Designing a nanobody against a bacterial response regulator

The target is a bacterial response regulator transcription factor, and the sequence used here may be just one domain of it.

Target sequence: METVTERRVFSQQEWSELRRELSLPPRQADVVEQLLQGHSDKQIARELNMSVPTVRTHLCRLFARFGVEDRCELIVHVYSCFREKCHACGCPRVS

The site is a helical stretch and the loop that follows it. The binder is a nanobody of 122 residues, with three binding loops called CDR1, CDR2 and CDR3.

Starting sequence: QVQLQESGGGLVQAGGSLRLSCAVSGSTSSIEVTGWYRQAPGKQREFVASIDEDGETYYRDSVKGRFTISRDNAKNTVYLQMNSLKPEDTAVYYCNAMAIEDPDSYDILRYWGQGTQVTVSS

Here is the predicted structure of the unmutated complex.
Amino acid sequence: METVTERRVFSQQEWSELRRELSLPPRQADVVEQLLQGHSDKQIARELNMSVPTVRTHLCRLFARFGVEDRCELIVHVYSCFREKCHACGCPRVS
Amino acid sequence: QVQLQESGGGLVQAGGSLRLSCAVSGSTSSIEVTGWYRQAPGKQREFVASIDEDGETYYRDSVKGRFTISRDNAKNTVYLQMNSLKPEDTAVYYCNAMAIEDPDSYDILRYWGQGTQVTVSS
């Protein structure tokens, strides 16, 4: 199966701004980017060249940082940050 | 398998200080993160502060510089030092732990304490 890494939910510029807004360390930002692509813990581990336990530790730290309880809430939080930015600046939505 | 017991809550005037304690027992070696959440009447529970196994700390923006989380590994206790308290800090404060207890599943488990009331009067 081919990797479809060029088909991003957010544009490069949008992700760059969102990443800054989230104030994440680089490796945790990489984990979030993988989550937004719908990747499993095993896929994240493979893509980022880390063990599954290491991925889980990053997830724990992400949950702690944002005060969310699981990966679904983390994704909702990130999306809420994007929606708030889009609302404030009137950015075009992807259709 | 992890038990959490909070203490140290109470009534304090604005500008005052309190220190909360969370005694952690059970499978403590499986814990990756311990922290504090709070819930005011009619509001959703919100994150306050956390400390991970490497000692890295995270804070809600509104408490940065006023609250300090720390851990005493010898006592298996996590503390939240709350300084310069404001009426909006009034809430029930809950200790929370995240653990990975099953090496085969790698599931992340959450444990909660019963909560301790903090009331800040103006």

Residues are numbered sequentially along each chain, not by an antibody scheme, and the site lies between target Pro53 and Asp70. All structures and outcomes come from computation, and none is measured in an experiment. Each variant is made from, and compared with, the best design so far, called the baseline. The first baseline is the starting design, which cannot be placed reliably on the target.

1. With arginine in place of binder Asp107, a CDR3 residue with no established contacts, does predicted binding go up, go down or stay flat? It stays about flat, and the edit is dropped. Arg107 only grazes target Arg56, probably too little contact to matter here.

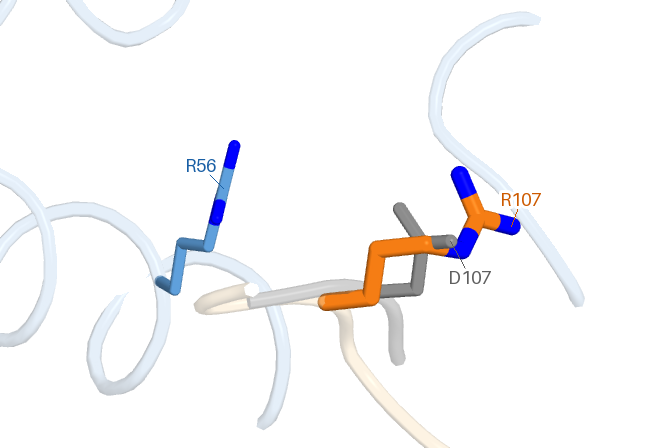
Arginine in place of binder Asp107 beside target Arg56, with the old side chain gray, the new one orange and the target blue. Throughout, dashed lines are the polar contacts of just the one model drawn; only those that persist from model to model count as bonds in the text.

2. Binder Met98, in CDR3, also has no established contacts. Does leucine in its place give better predicted affinity? Yes, better affinity, and this variant becomes the baseline. Leu98 rests against target Cys60 and Phe63. Its compact, branched side chain probably fits this nonpolar patch better than flexible methionine does.

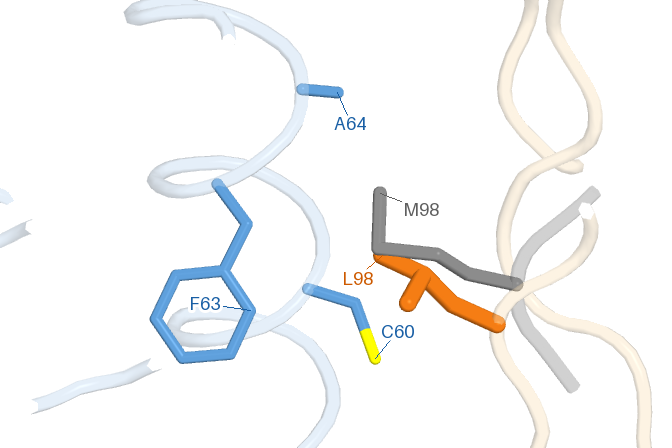
Leucine in place of binder Met98, with target Cys60, Phe63 and Ala64.

3. In CDR2, binder Asp52 lies against target Arg61 and forms a salt bridge with it, while binder Tyr58 covers target Ala64 and Arg65. With tyrosine in place of Asp52, leucine in place of Tyr58 and methionine in place of Leu98, is the binder better, worse or equivalent? It is predicted to be far worse, and the baseline stands. The variant has no dependable placement. Losing the leucine's contacts with target Cys60 and Phe63 could be enough to explain this, so the CDR2 edits cannot be judged separately.

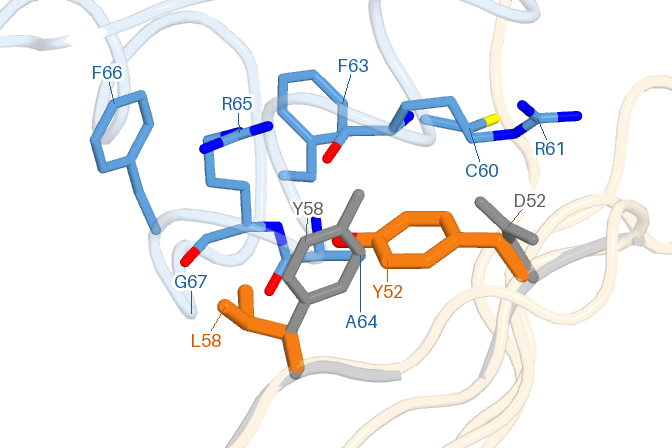
Leucine in place of binder Tyr58 and tyrosine in place of Asp52, laid onto the earlier pose, with target Arg61, Ala64, Arg65 and their neighbors.

4. In CDR3, binder Tyr106 brushes target Arg56, while binder Arg110 hydrogen-bonds to the backbone of target Val68 and Glu69 and leans on the latter. Does a variant with tryptophan in place of Tyr106 and proline in place of Arg110 hold on more tightly? Seemingly not; its predicted grip loosens greatly, and both edits are discarded. No clear binding arrangement remains. Proline cannot donate those hydrogen bonds, a plausible cause, though the bulkier tryptophan may contribute.

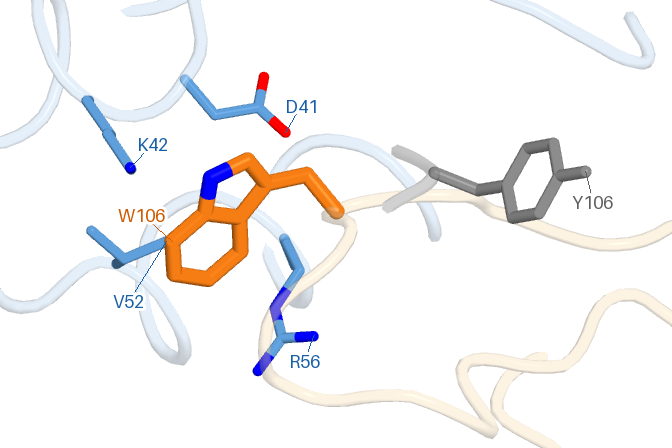
Tryptophan in place of binder Tyr106, with target Asp41, Lys42, Val52 and Arg56.

5. Would tyrosine in place of binder Leu98, which contacts target Cys60 and Phe63, improve the design? No, the prediction is a large setback, and leucine stays. The nanobody no longer settles convincingly on the target. Since methionine also does worse than leucine, the patch seems sensitive to shape, and tyrosine may be too large or too polar.

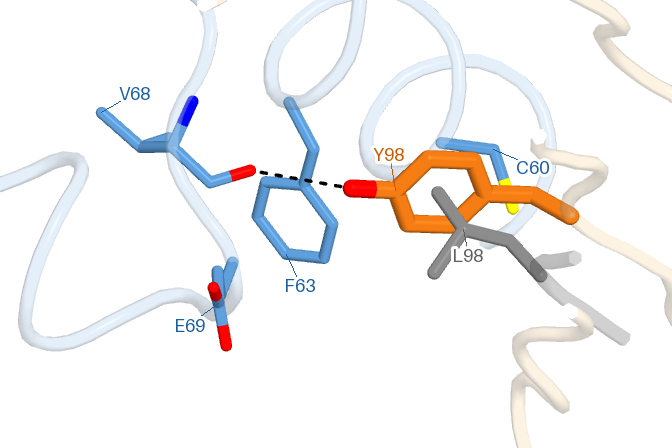
Tyrosine in place of binder Leu98, with target Cys60, Phe63, Val68 and Glu69.

6. Binder Ile108, in CDR3, sits against target Leu59 and Cys60. Does histidine in its place hurt binding? Yes, it hurts predicted binding badly, so isoleucine is kept. The variant's position is too uncertain to assign contacts. A flat, polar ring is probably a poor substitute for a branched hydrocarbon on this nonpolar surface.

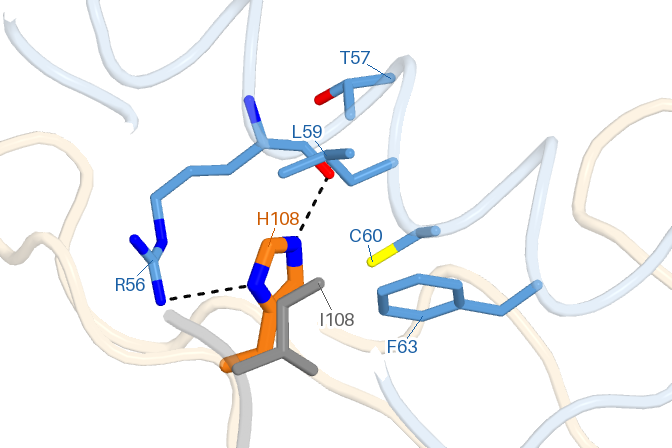
Histidine in place of binder Ile108, with target Arg56, Thr57, Leu59, Cys60 and Phe63.

7. In CDR3, binder Ser105 has no lasting target contact, and binder Asp107 just reaches target Arg56. With glycine in place of Ser105 and arginine in place of Asp107, is predicted binding up, down or flat? Up, and both edits enter the baseline. Gly105 makes a backbone hydrogen bond to target Arg56, which Arg107 only skims, and binder Ile100 gains contact with target Thr57. Glycine's flexibility may let the loop settle closer, but neither edit is tested alone on this baseline.

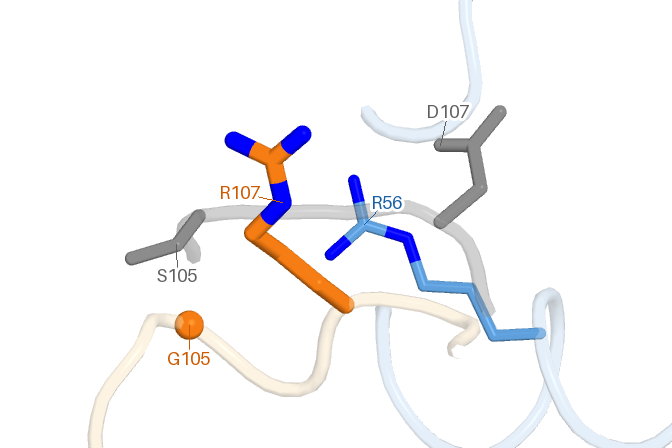
Glycine in place of binder Ser105 and arginine in place of Asp107, with target Arg56 and the earlier binder laid onto the variant's pose.

8. Binder Gly105 hydrogen-bonds to target Arg56, and binder Arg110 to target Val68 and Glu69. Do leucine in place of Gly105 and tryptophan in place of Arg110 give better affinity? No, computed affinity is far poorer, and neither is kept. No trustworthy complex emerges. Leucine may restrict the loop's turn, and tryptophan lacks arginine's charge and forked hydrogen-bonding tip; either could be responsible.

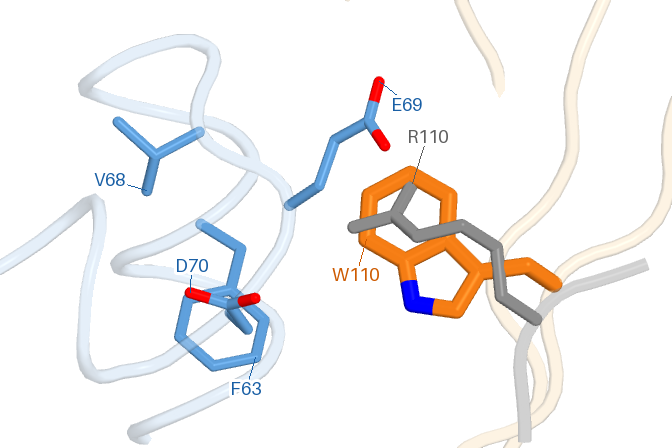
Tryptophan in place of binder Arg110, with target Phe63, Val68, Glu69 and Asp70.

9. Binder Ile108 now touches target Arg56, Leu59 and Cys60. Does methionine in its place make a better, worse or equivalent binder? A worse one, by prediction, so the baseline is unchanged. Met108 keeps target Leu59 and Cys60 but trades Arg56 for Phe63, and binder Ile100 loses target Thr57. Being nonpolar is apparently not enough, as the longer, unbranched chain may shift the loop.

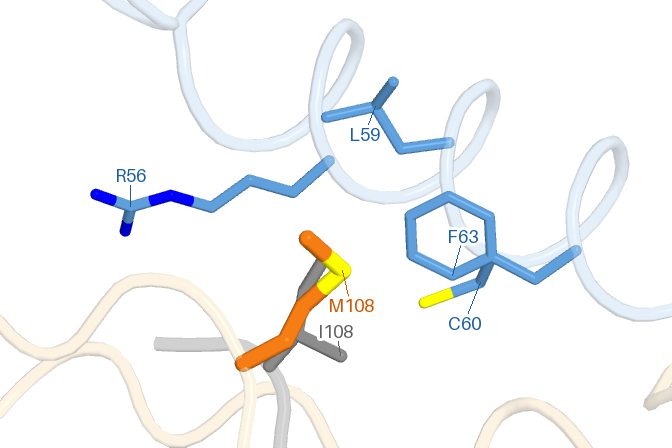
Methionine in place of binder Ile108, with target Arg56, Leu59, Cys60 and Phe63.

10. Binder Tyr106 now rests on target Pro53 and makes a backbone hydrogen bond to target Arg56. Does leucine in its place tighten the hold? Seemingly not; the modelled grip loosens, and tyrosine stays. Leu106 keeps both interactions, so the contacts do not explain the drop. An aromatic ring may simply stack better on proline.

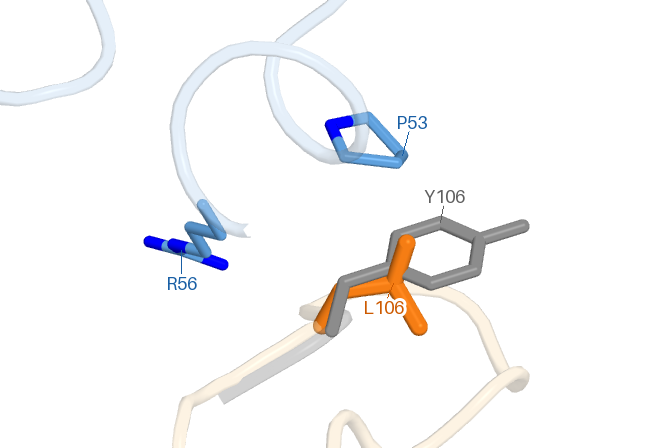
Leucine in place of binder Tyr106, with target Pro53 and Arg56.

11. Binder Asp54, in CDR2, forms a salt bridge with target Arg61, binder Tyr58 meets target Ala64 and Arg65, and binder Tyr106 meets target Pro53 and Arg56. Would serine in place of Asp54, glycine in place of Tyr58 and serine in place of Tyr106 be an improvement? No, they are a large predicted setback, and all are dropped. The variant cannot be positioned with confidence. Removing two rings and a charge probably strips away too much interface, though each edit's share is unknown.

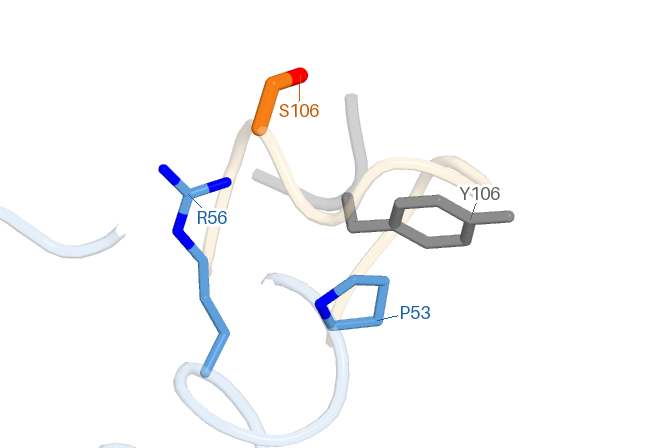
Serine in place of binder Tyr106, with target Pro53 and Arg56.

12. Binder Tyr59, in CDR2, makes no consistent target contact, and binder Arg107 hardly reaches target Arg56. Do glycine in place of Tyr59 and isoleucine in place of Arg107 hurt binding? Yes, predicted binding suffers greatly, and the baseline holds. The new residues touch the target as little as the old ones, but binder Tyr106 comes off target Pro53. Contacts at the edited positions do not explain the loss; one or both edits may disturb the nanobody's own shape.

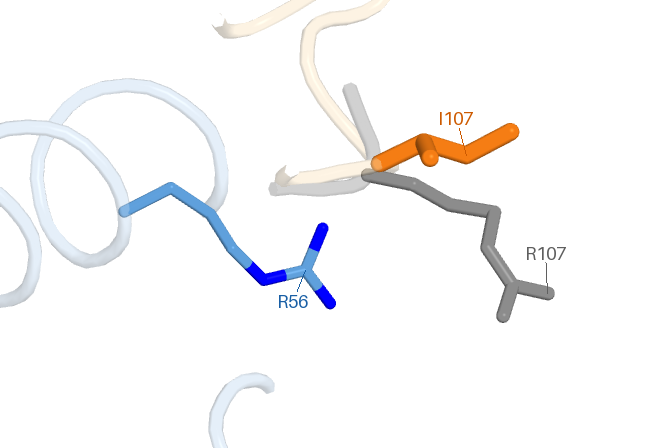
Isoleucine in place of binder Arg107, with target Arg56.

13. With arginine in place of binder Ile108, which nestles against target Arg56, Leu59 and Cys60, is predicted binding up, down or flat? Far down, and isoleucine remains. The variant finds no reliable seat. A long, positive side chain probably suits neither the nonpolar patch nor the like charge of target Arg56.

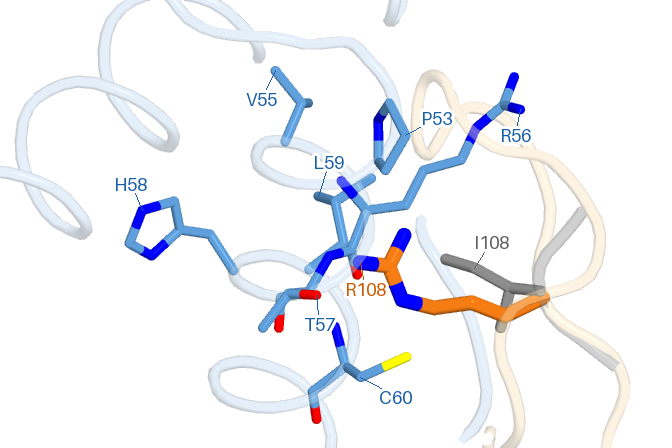
Arginine in place of binder Ile108, laid onto the earlier pose, with target Arg56, Leu59, Cys60 and their neighbors.

14. Binder Asp52 presses against target Arg61 and pairs with its charge. Does threonine in its place give better affinity than the baseline has? Yes, predicted affinity is better, and the edit is carried forward. Thr52 only lightly touches target Arg61 and Ala64, so the contacts do not explain the gain. With binder Glu53 and Asp54 nearby, another acidic residue may be unnecessary and costly to remove from water.

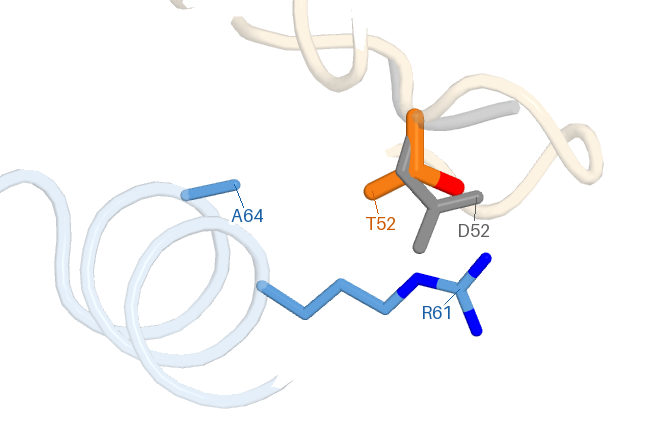
Threonine in place of binder Asp52, with target Arg61 and Ala64.

15. Binder Glu32, in CDR1, hydrogen-bonds to target Thr57 and lies against it and Cys60. In CDR3, binder Ile100 contacts target Arg56, Thr57 and Cys60, while binder Pro103 has no stable contact. With isoleucine in place of Glu32, leucine in place of Ile100 and aspartate in place of Pro103, is the binder better, worse or equivalent? It is predicted to be better, and all three join the baseline. Ile32 sits on target Cys60, Leu100 meets target Pro53 and Arg56, and Asp103 finds no steady partner on the target. A better nonpolar fit may outweigh the lost hydrogen bond, but no single edit can take the credit.

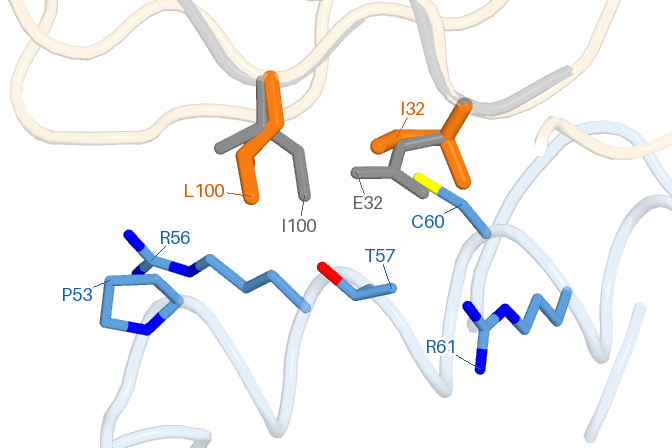
Leucine in place of binder Ile100 and isoleucine in place of Glu32, with target Pro53, Arg56, Thr57, Cys60 and Arg61.

16. Binder Glu53, in CDR2, forms a salt bridge with target Arg61. Does a variant with tyrosine in its place hold on more tightly? Seemingly not; its predicted grip stays similar, and glutamate is retained. Tyr53 makes only glancing contact with target Thr57 and Arg61, which suggests that this salt bridge is dispensable.

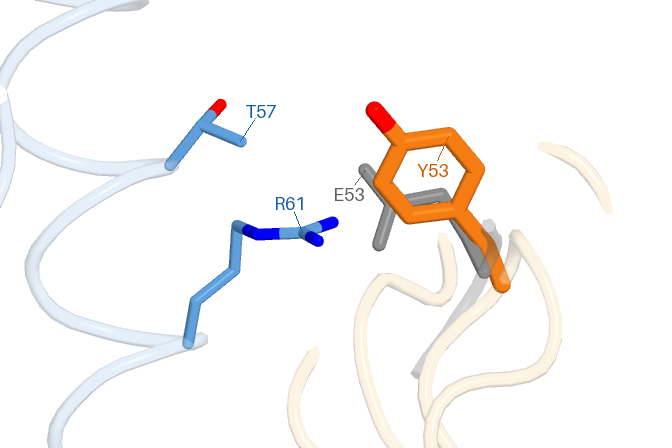
Tyrosine in place of binder Glu53, with target Thr57 and Arg61.

The best design overall is variant 15, which differs from the start by Ile32, Thr52, Leu98, Leu100, Asp103, Gly105 and Arg107. It is predicted to bind far better than the starting design, with a confidently modelled interface.

Final sequence: QVQLQESGGGLVQAGGSLRLSCAVSGSTSSIIVTGWYRQAPGKQREFVASITEDGETYYRDSVKGRFTISRDNAKNTVYLQMNSLKPEDTAVYYCNALALEDDDGYRILRYWGQGTQVTVSS

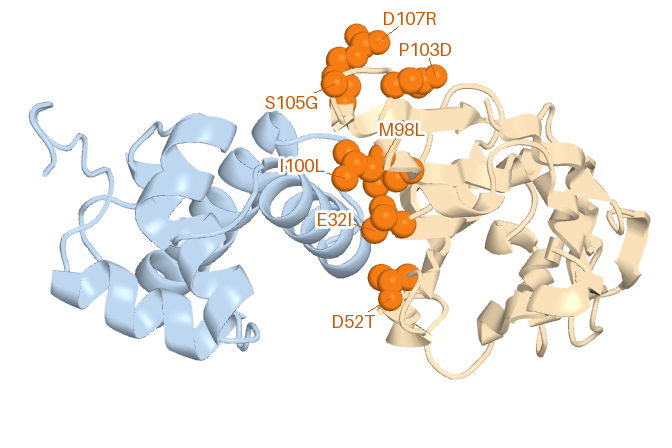
The whole final complex, with the target pale blue, the binder pale orange and the side chains that differ from the start as orange spheres.

Against this target, the predictions favor branched, nonpolar side chains around target Leu59, Cys60 and Phe63. Binder Leu98 and Ile108 have the clearest support, since each beats every alternative tried. Binder Ile32 and Val33 also cover target Cys60. Toward target Pro53 and Arg56, the favored design has an aromatic ring at binder position 106, along with Leu100 and Gly105, whose support comes only from combined edits.

At the other end of the site, binder Ser50 hydrogen-bonds to the backbone of target Ala64, binder Tyr58 covers target Ala64 and Arg65, and binder Arg110 hydrogen-bonds to the target loop's backbone. From the nanobody framework, Phe47 meets target Gly67, while Tyr37 touches target Glu69 and Arg45 forms a salt bridge with it. None of these binder positions is tested alone.

Salt bridges to target Arg61 appear individually less important, as threonine is preferred to aspartate at binder position 52 and tyrosine is tolerated at 53. The predictions argue against methionine or tyrosine at binder position 98, against polar, charged or unbranched side chains at 108, and against losing the ring at 106. They also suggest caution in replacing binder Tyr58, Tyr59, Gly105, Arg107 or Arg110, since every combination that removes one of them fares far worse.